Target: DUF4097 domain-containing protein from an Acidobacteriota bacterium.

Target sequence: MNGPITLTNIHNGHVEISSVGGEVVLNSVSGPLVSVTSTSGKIHYDGDFGTGGDYKLTSHTGDIEAIIPADASFDVIAKSMRGDVQNDFPLQPKKHITFVPEKGRSFVGTAGKAASSVLLRTVSGKIRLKKR

Starting minibinder sequence: GDDDLRDLKPDQIYVRINQTATSLDVIVILSAALFDDDDDPEKTIRKGNLTFTFKYKEGGPNHVKLTVPSTDANVSVTLERKDGKLRLTIRIN

All structures and binding outcomes here were computed, and none was measured.

## Mutant 1: N18S+L24E

Binder N18 grazed target S18, and binder L24 grazed target M1. Where N18S+L24E was made, predicted affinity fell sharply. No reliable complex emerged. Glutamate may have disrupted a hydrophobic position in the binder's second strand, though neither substitution was tested alone.

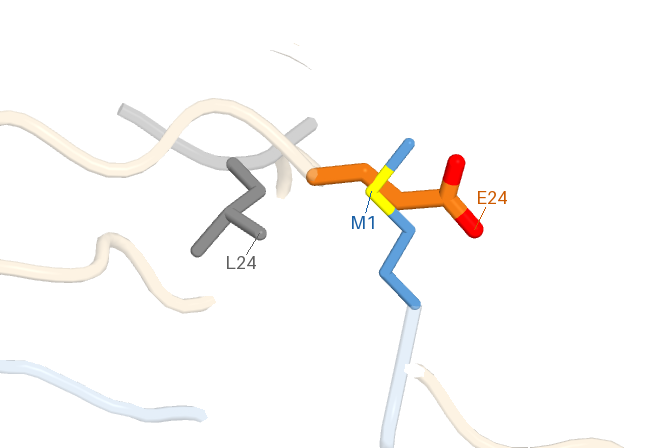
L24E overlaid on the parent pose near target M1, with the old side chain gray, the new one orange and target residues blue. In every panel, a dashed line is a polar contact in that particular model; the discussion ignores those that don't recur across predictions.

## Mutant 2: I13L+R16K

Binder I13 lay against target I10, and binder R16 brushed target E16. The takeaway for I13L+R16K was that predicted binding deteriorated. Both replacements kept those contacts, but the pose shifted and binder H63 lost target P4 and T6. Leucine may suit this strand less well than β-branched isoleucine.

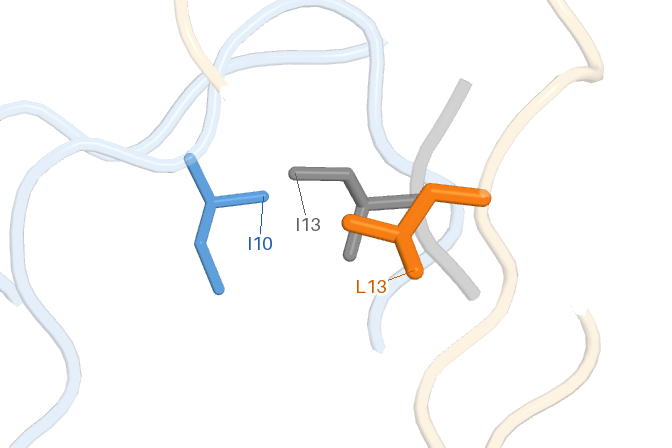
I13L beside target I10.

## Mutant 3: N18D+Y56F

Binder N18 sat lightly against target S18, and binder Y56 rested on target M1. The predicted effect of N18D+Y56F was essentially null. Both contacts persisted, suggesting that the tyrosine hydroxyl was dispensable. The starting design remained the parent sequence.

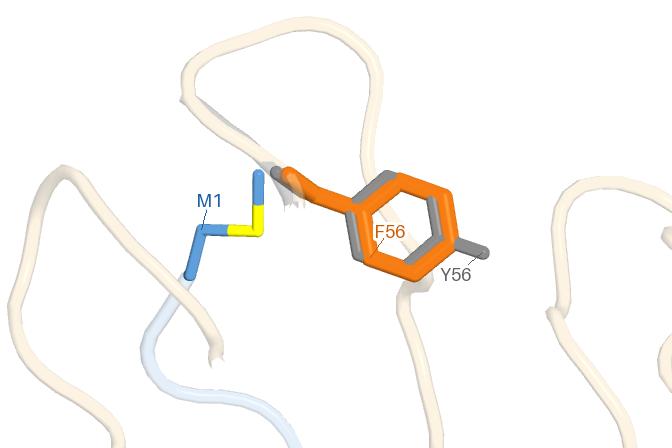
Y56F beside target M1.

## Mutant 4: Q12R+Q19E

Binder Q12 skimmed target N12 and H14. Binder Q19 contacted target M1, N2 and I5 and hydrogen-bonded to G3, S18, S19 and V20. The model suggested that Q12R+Q19E enhanced recognition of the target.

In a shifted pose, R12 lay against target H14, while E19 kept its S19 bond and accepted hydrogen bonds from the target backbone at N2 and V20. Either could have helped, since arginine offers a long packing surface and carboxylates suit exposed backbone NH groups. This mutant became the parent sequence.

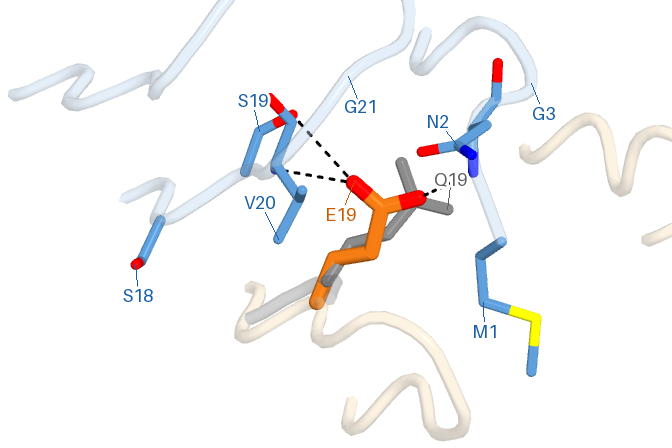
Q19E among target M1, N2, G3 and S18 to G21.

## Mutant 5: D11L+V15F

Binder D11 grazed target N12. Binder V15 touched target L7 and paired with the backbone of H14 and E16. With D11L+V15F, predicted affinity dropped steeply. The complex could not be placed with confidence, perhaps because phenylalanine was too bulky for the valine's space.

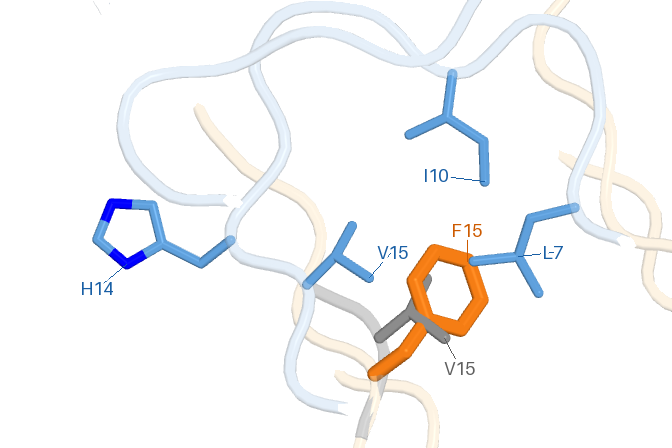
V15F with target L7, I10, H14 and V15.

## Mutant 6: R12H+I13P

Binder R12 leaned on target H14, while binder I13 met I10 and paired with the target backbone at N12 and H14. Modelled binding deteriorated severely with R12H+I13P. The binder docked differently, and neither new residue held a contact. Proline lacks a backbone NH and probably broke the strand pairing.

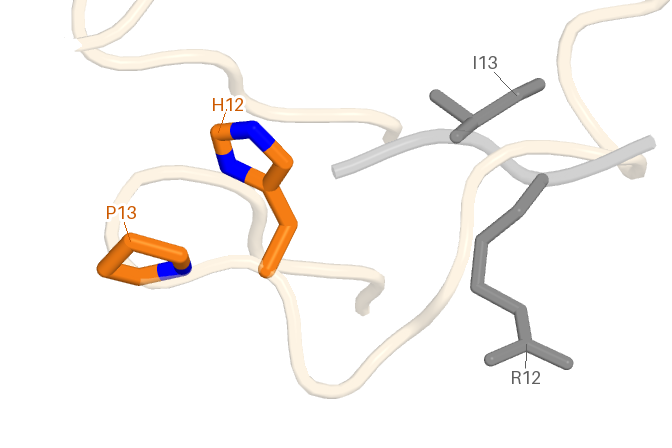
I13P and R12H, with the old binder overlaid on the new pose and no target residue near enough to draw.

## Mutant 7: A21R+L86Q

Binder A21 and L86 both made backbone bonds to target M1, and L86 also lay against it and bonded to G3. The predicted effect of A21R+L86Q was unfavorable. R21 kept its bond, but Q86 lost both of its own, suggesting that a polar side chain sat less well there.

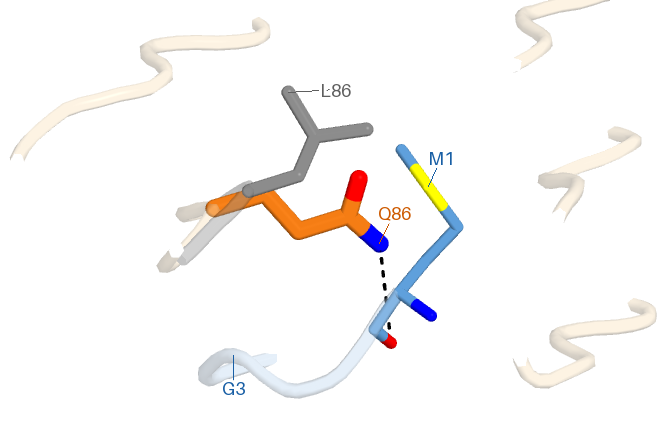
L86Q near target M1 and G3.

## Mutant 8: I13L+R16H

Binder I13 touched target I10, and binder R16 formed a salt bridge with target E16. The model suggested that I13L+R16H hindered recognition. H16 made only a hydrogen bond to E16, and L13 lost the backbone bond to target N12. Leucine 13 had now appeared in two weaker predictions, but each also replaced R16, so the cause stayed unresolved.

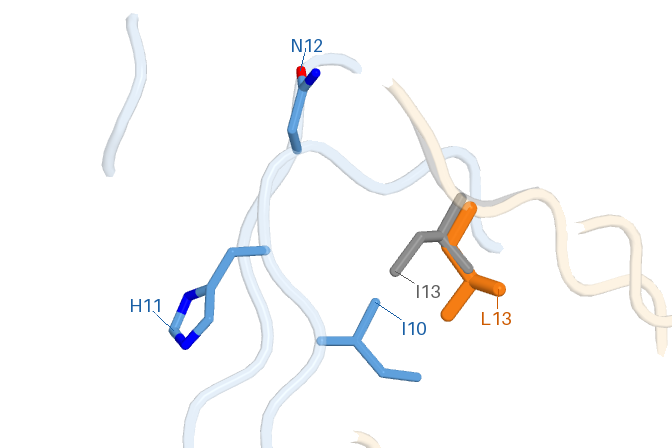
I13L beside target I10, H11 and N12.

## Mutant 9: L88V+R91K

Binder L88 rested on target I5, and binder R91 on target T8. Where L88V+R91K was made, computed affinity declined. V88 kept the backbone bonds to target P4 and T6 but lost I5, and K91 scarcely reached T8. The shorter side chains probably left the interface less filled.

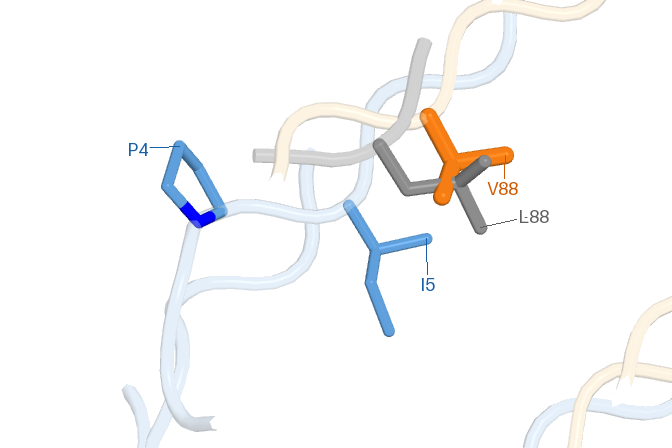
L88V near target P4 and I5.

## Mutant 10: E19Q+R46K

Binder E19 hydrogen-bonded to target N2, S18, S19 and V20, whereas binder R46 had no stable contact. For E19Q+R46K, predicted binding worsened. Q19 made plenty of contacts, but the pose moved, separating binder R12 from target H14 and binder L86 from M1. This pointed toward glutamate at 19, although R46K may have contributed.

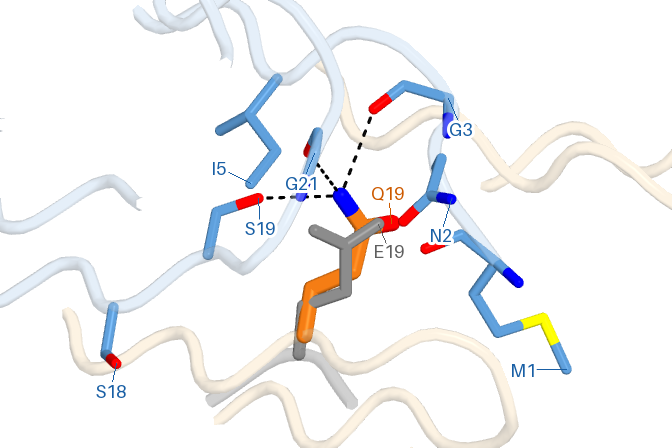
E19Q among target M1, N2, G3, I5, S18, S19 and G21.

## Mutant 11: K43I+K65E

Neither binder lysine made lasting contact with the target. The predicted effect of K43I+K65E was strongly favorable.

The pose shifted, with I43 settling against target I10 and binder V15 gaining target I10 and V15. E65 made no steady contact. An enlarged hydrophobic cluster was a plausible reason, though the charge reversal at 65 was never separated from it. This mutant became the parent sequence.

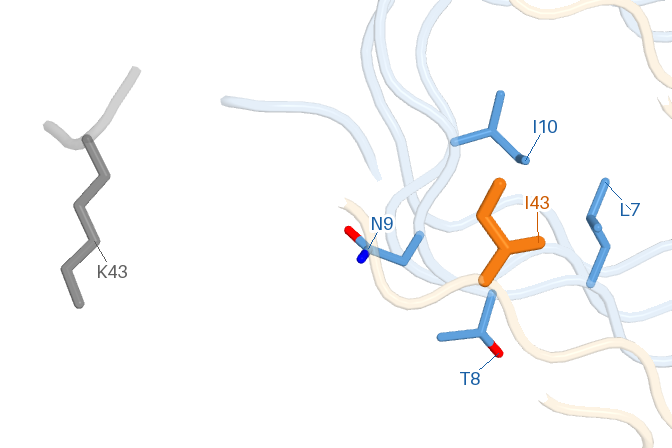
K43I near target L7 to I10, with the old binder overlaid on the new pose.

## Mutant 12: S23V+I43Q

Binder S23 had no steady partner, and binder I43 touched target I10. The model suggested that S23V+I43Q left recognition about the same. Q43 still reached I10 and added a hydrogen bond to the backbone of target N9, so a long polar side chain could apparently serve. The parent sequence was kept.

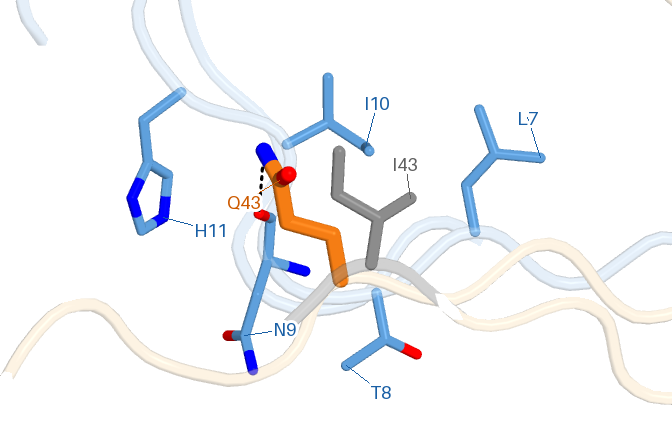
I43Q alongside target L7 to H11.

## Mutant 13: R12E+I17R

Binder R12 contacted target G13, H14 and P32, and binder I17 nestled against target I5 and I17. With R12E+I17R, predicted affinity plunged. No dependable pose was found. Forcing arginine's charge between two target isoleucines was the likelier cause.

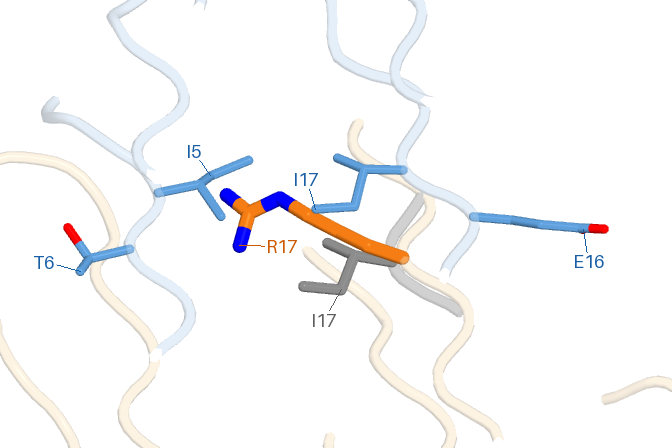
I17R overlaid on the parent pose near target I5, T6, E16 and I17.

## Mutant 14: Y14L+N93S

Binder Y14 lay against target H14, while binder N93 had no regular contact. Predicted binding held steady with Y14L+N93S. L14 only brushed the histidine, suggesting that the aromatic contact added little. The parent sequence stayed in place.

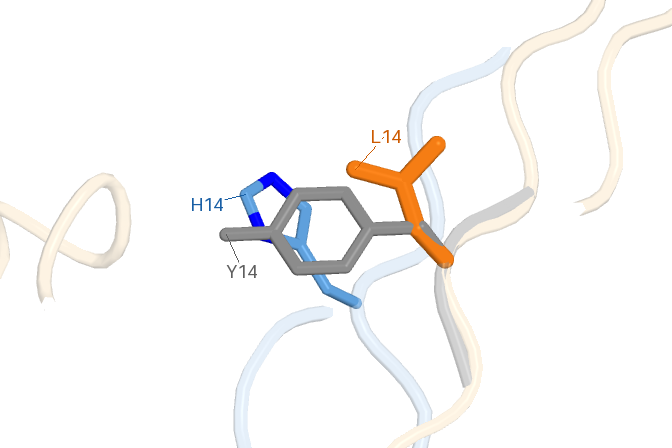
Y14L beside target H14.

## Mutant 15: E19N+I43N

Binder E19 touched target I5 and bonded to S18, S19 and V20, and binder I43 met target I10. The computed effect of E19N+I43N was highly unfavorable. N19 found hydrogen bonds in a shifted pose, but N43 lost I10 and binder V15 lost target L7. Asparagine may have been too short at 43, where glutamine had reached, and the lost charge at 19 may also have mattered.

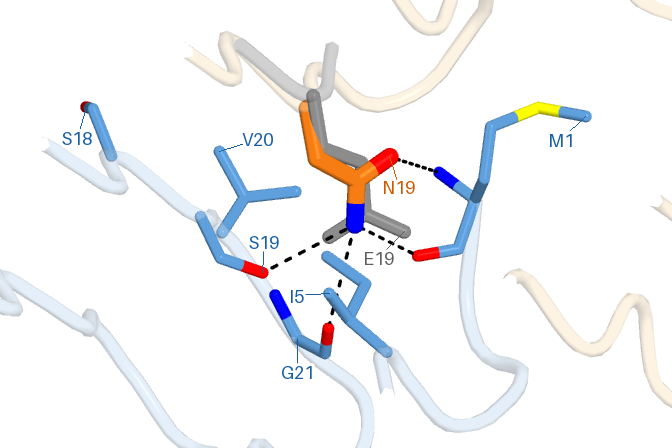
E19N among target M1, I5 and S18 to G21.

## Mutant 16: R12E+K47R

Binder R12 contacted target G13, H14 and P32, while binder K47 touched target M1 and bonded to the G3 backbone. The model suggested that R12E+K47R hardly affected recognition. E12 hydrogen-bonded to H14, and R47 kept the G3 bond. Tolerance of E12 here further implicated I17R in mutant 13. The parent sequence was retained.

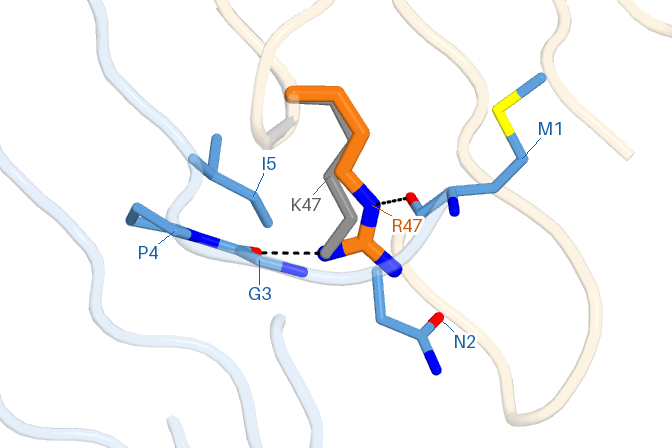
K47R near target M1 to I5.

## Mutant 17: E19A+K47L

The side chain of binder E19 bonded to target S19 and V20, and that of binder K47 to target G3. Where E19A+K47L was made, predicted affinity decreased. A19 kept backbone pairing and L47 touched target I5, but neither side chain could hydrogen-bond, which probably explained the decline.

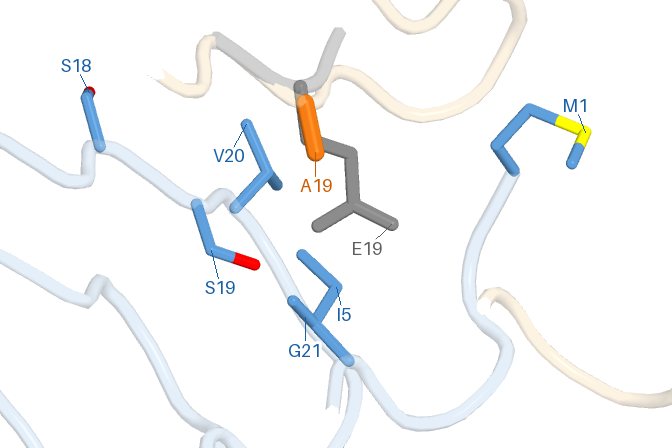
E19A among target M1, I5 and S18 to G21.

## Mutant 18: D39N+T44I

Binder D39 had no stable contact, and binder T44 paired with the backbone of target T8. The takeaway for D39N+T44I was that predicted binding improved. I44 kept that pairing, N39 remained without a partner, and binder T20 gained a backbone bond to target M1. The contacts at the substituted positions did not explain the gain. This mutant was carried forward.

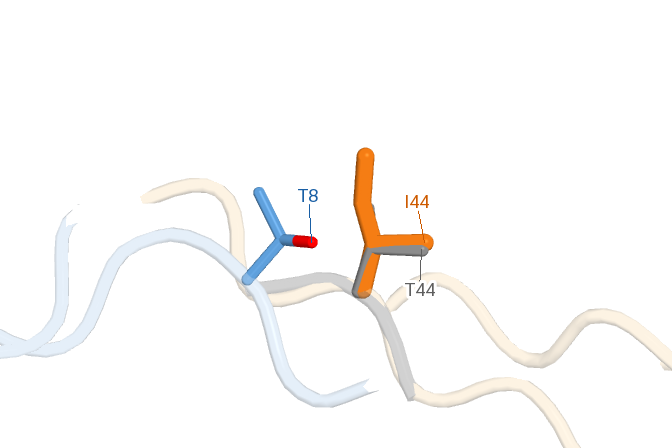
T44I beside target T8.

## What the predictions favored

Mutant 18 was the best design overall, with far better predicted binding than the start. It carried Q12R+Q19E+D39N+K43I+T44I+K65E.

Final sequence: GDDDLRDLKPDRIYVRINETATSLDVIVILSAALFDDDNDPEIIIRKGNLTFTFKYKEGGPNHVELTVPSTDANVSVTLERKDGKLRLTIRIN

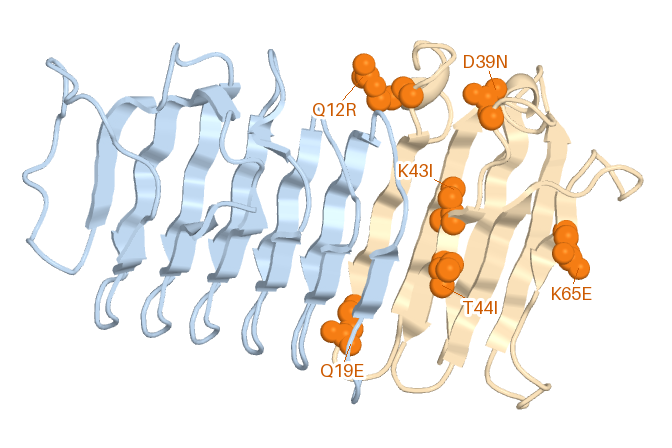
The final complex, with the target pale blue, the binder pale orange and side chains that differ from the start as orange spheres.

The predictions favored a binder that paired backbones with both target strands: binder residues 13 to 19 along target N12 to S18, and binder 44 to 48 along target T8 to P4. Binder I13, V15, I17 and I43 covered the hydrophobic target residues I5, L7, I10, V15 and I17. Compact β-branched side chains suited these positions, although glutamine also served at 43.

Around that core, the predictions favored glutamate at binder 19 for target S19 and V20, arginine at 16 for target E16, and lysine or arginine at 47 for the target G3 backbone. Binder positions 12 and 14 were more permissive.

Because substitutions came in pairs, individual effects were inferred. The changes most worth avoiding appeared to be proline at binder 13, bulk at 15, charge at 17 or 24, a short polar residue at 43, and loss of glutamate at 19.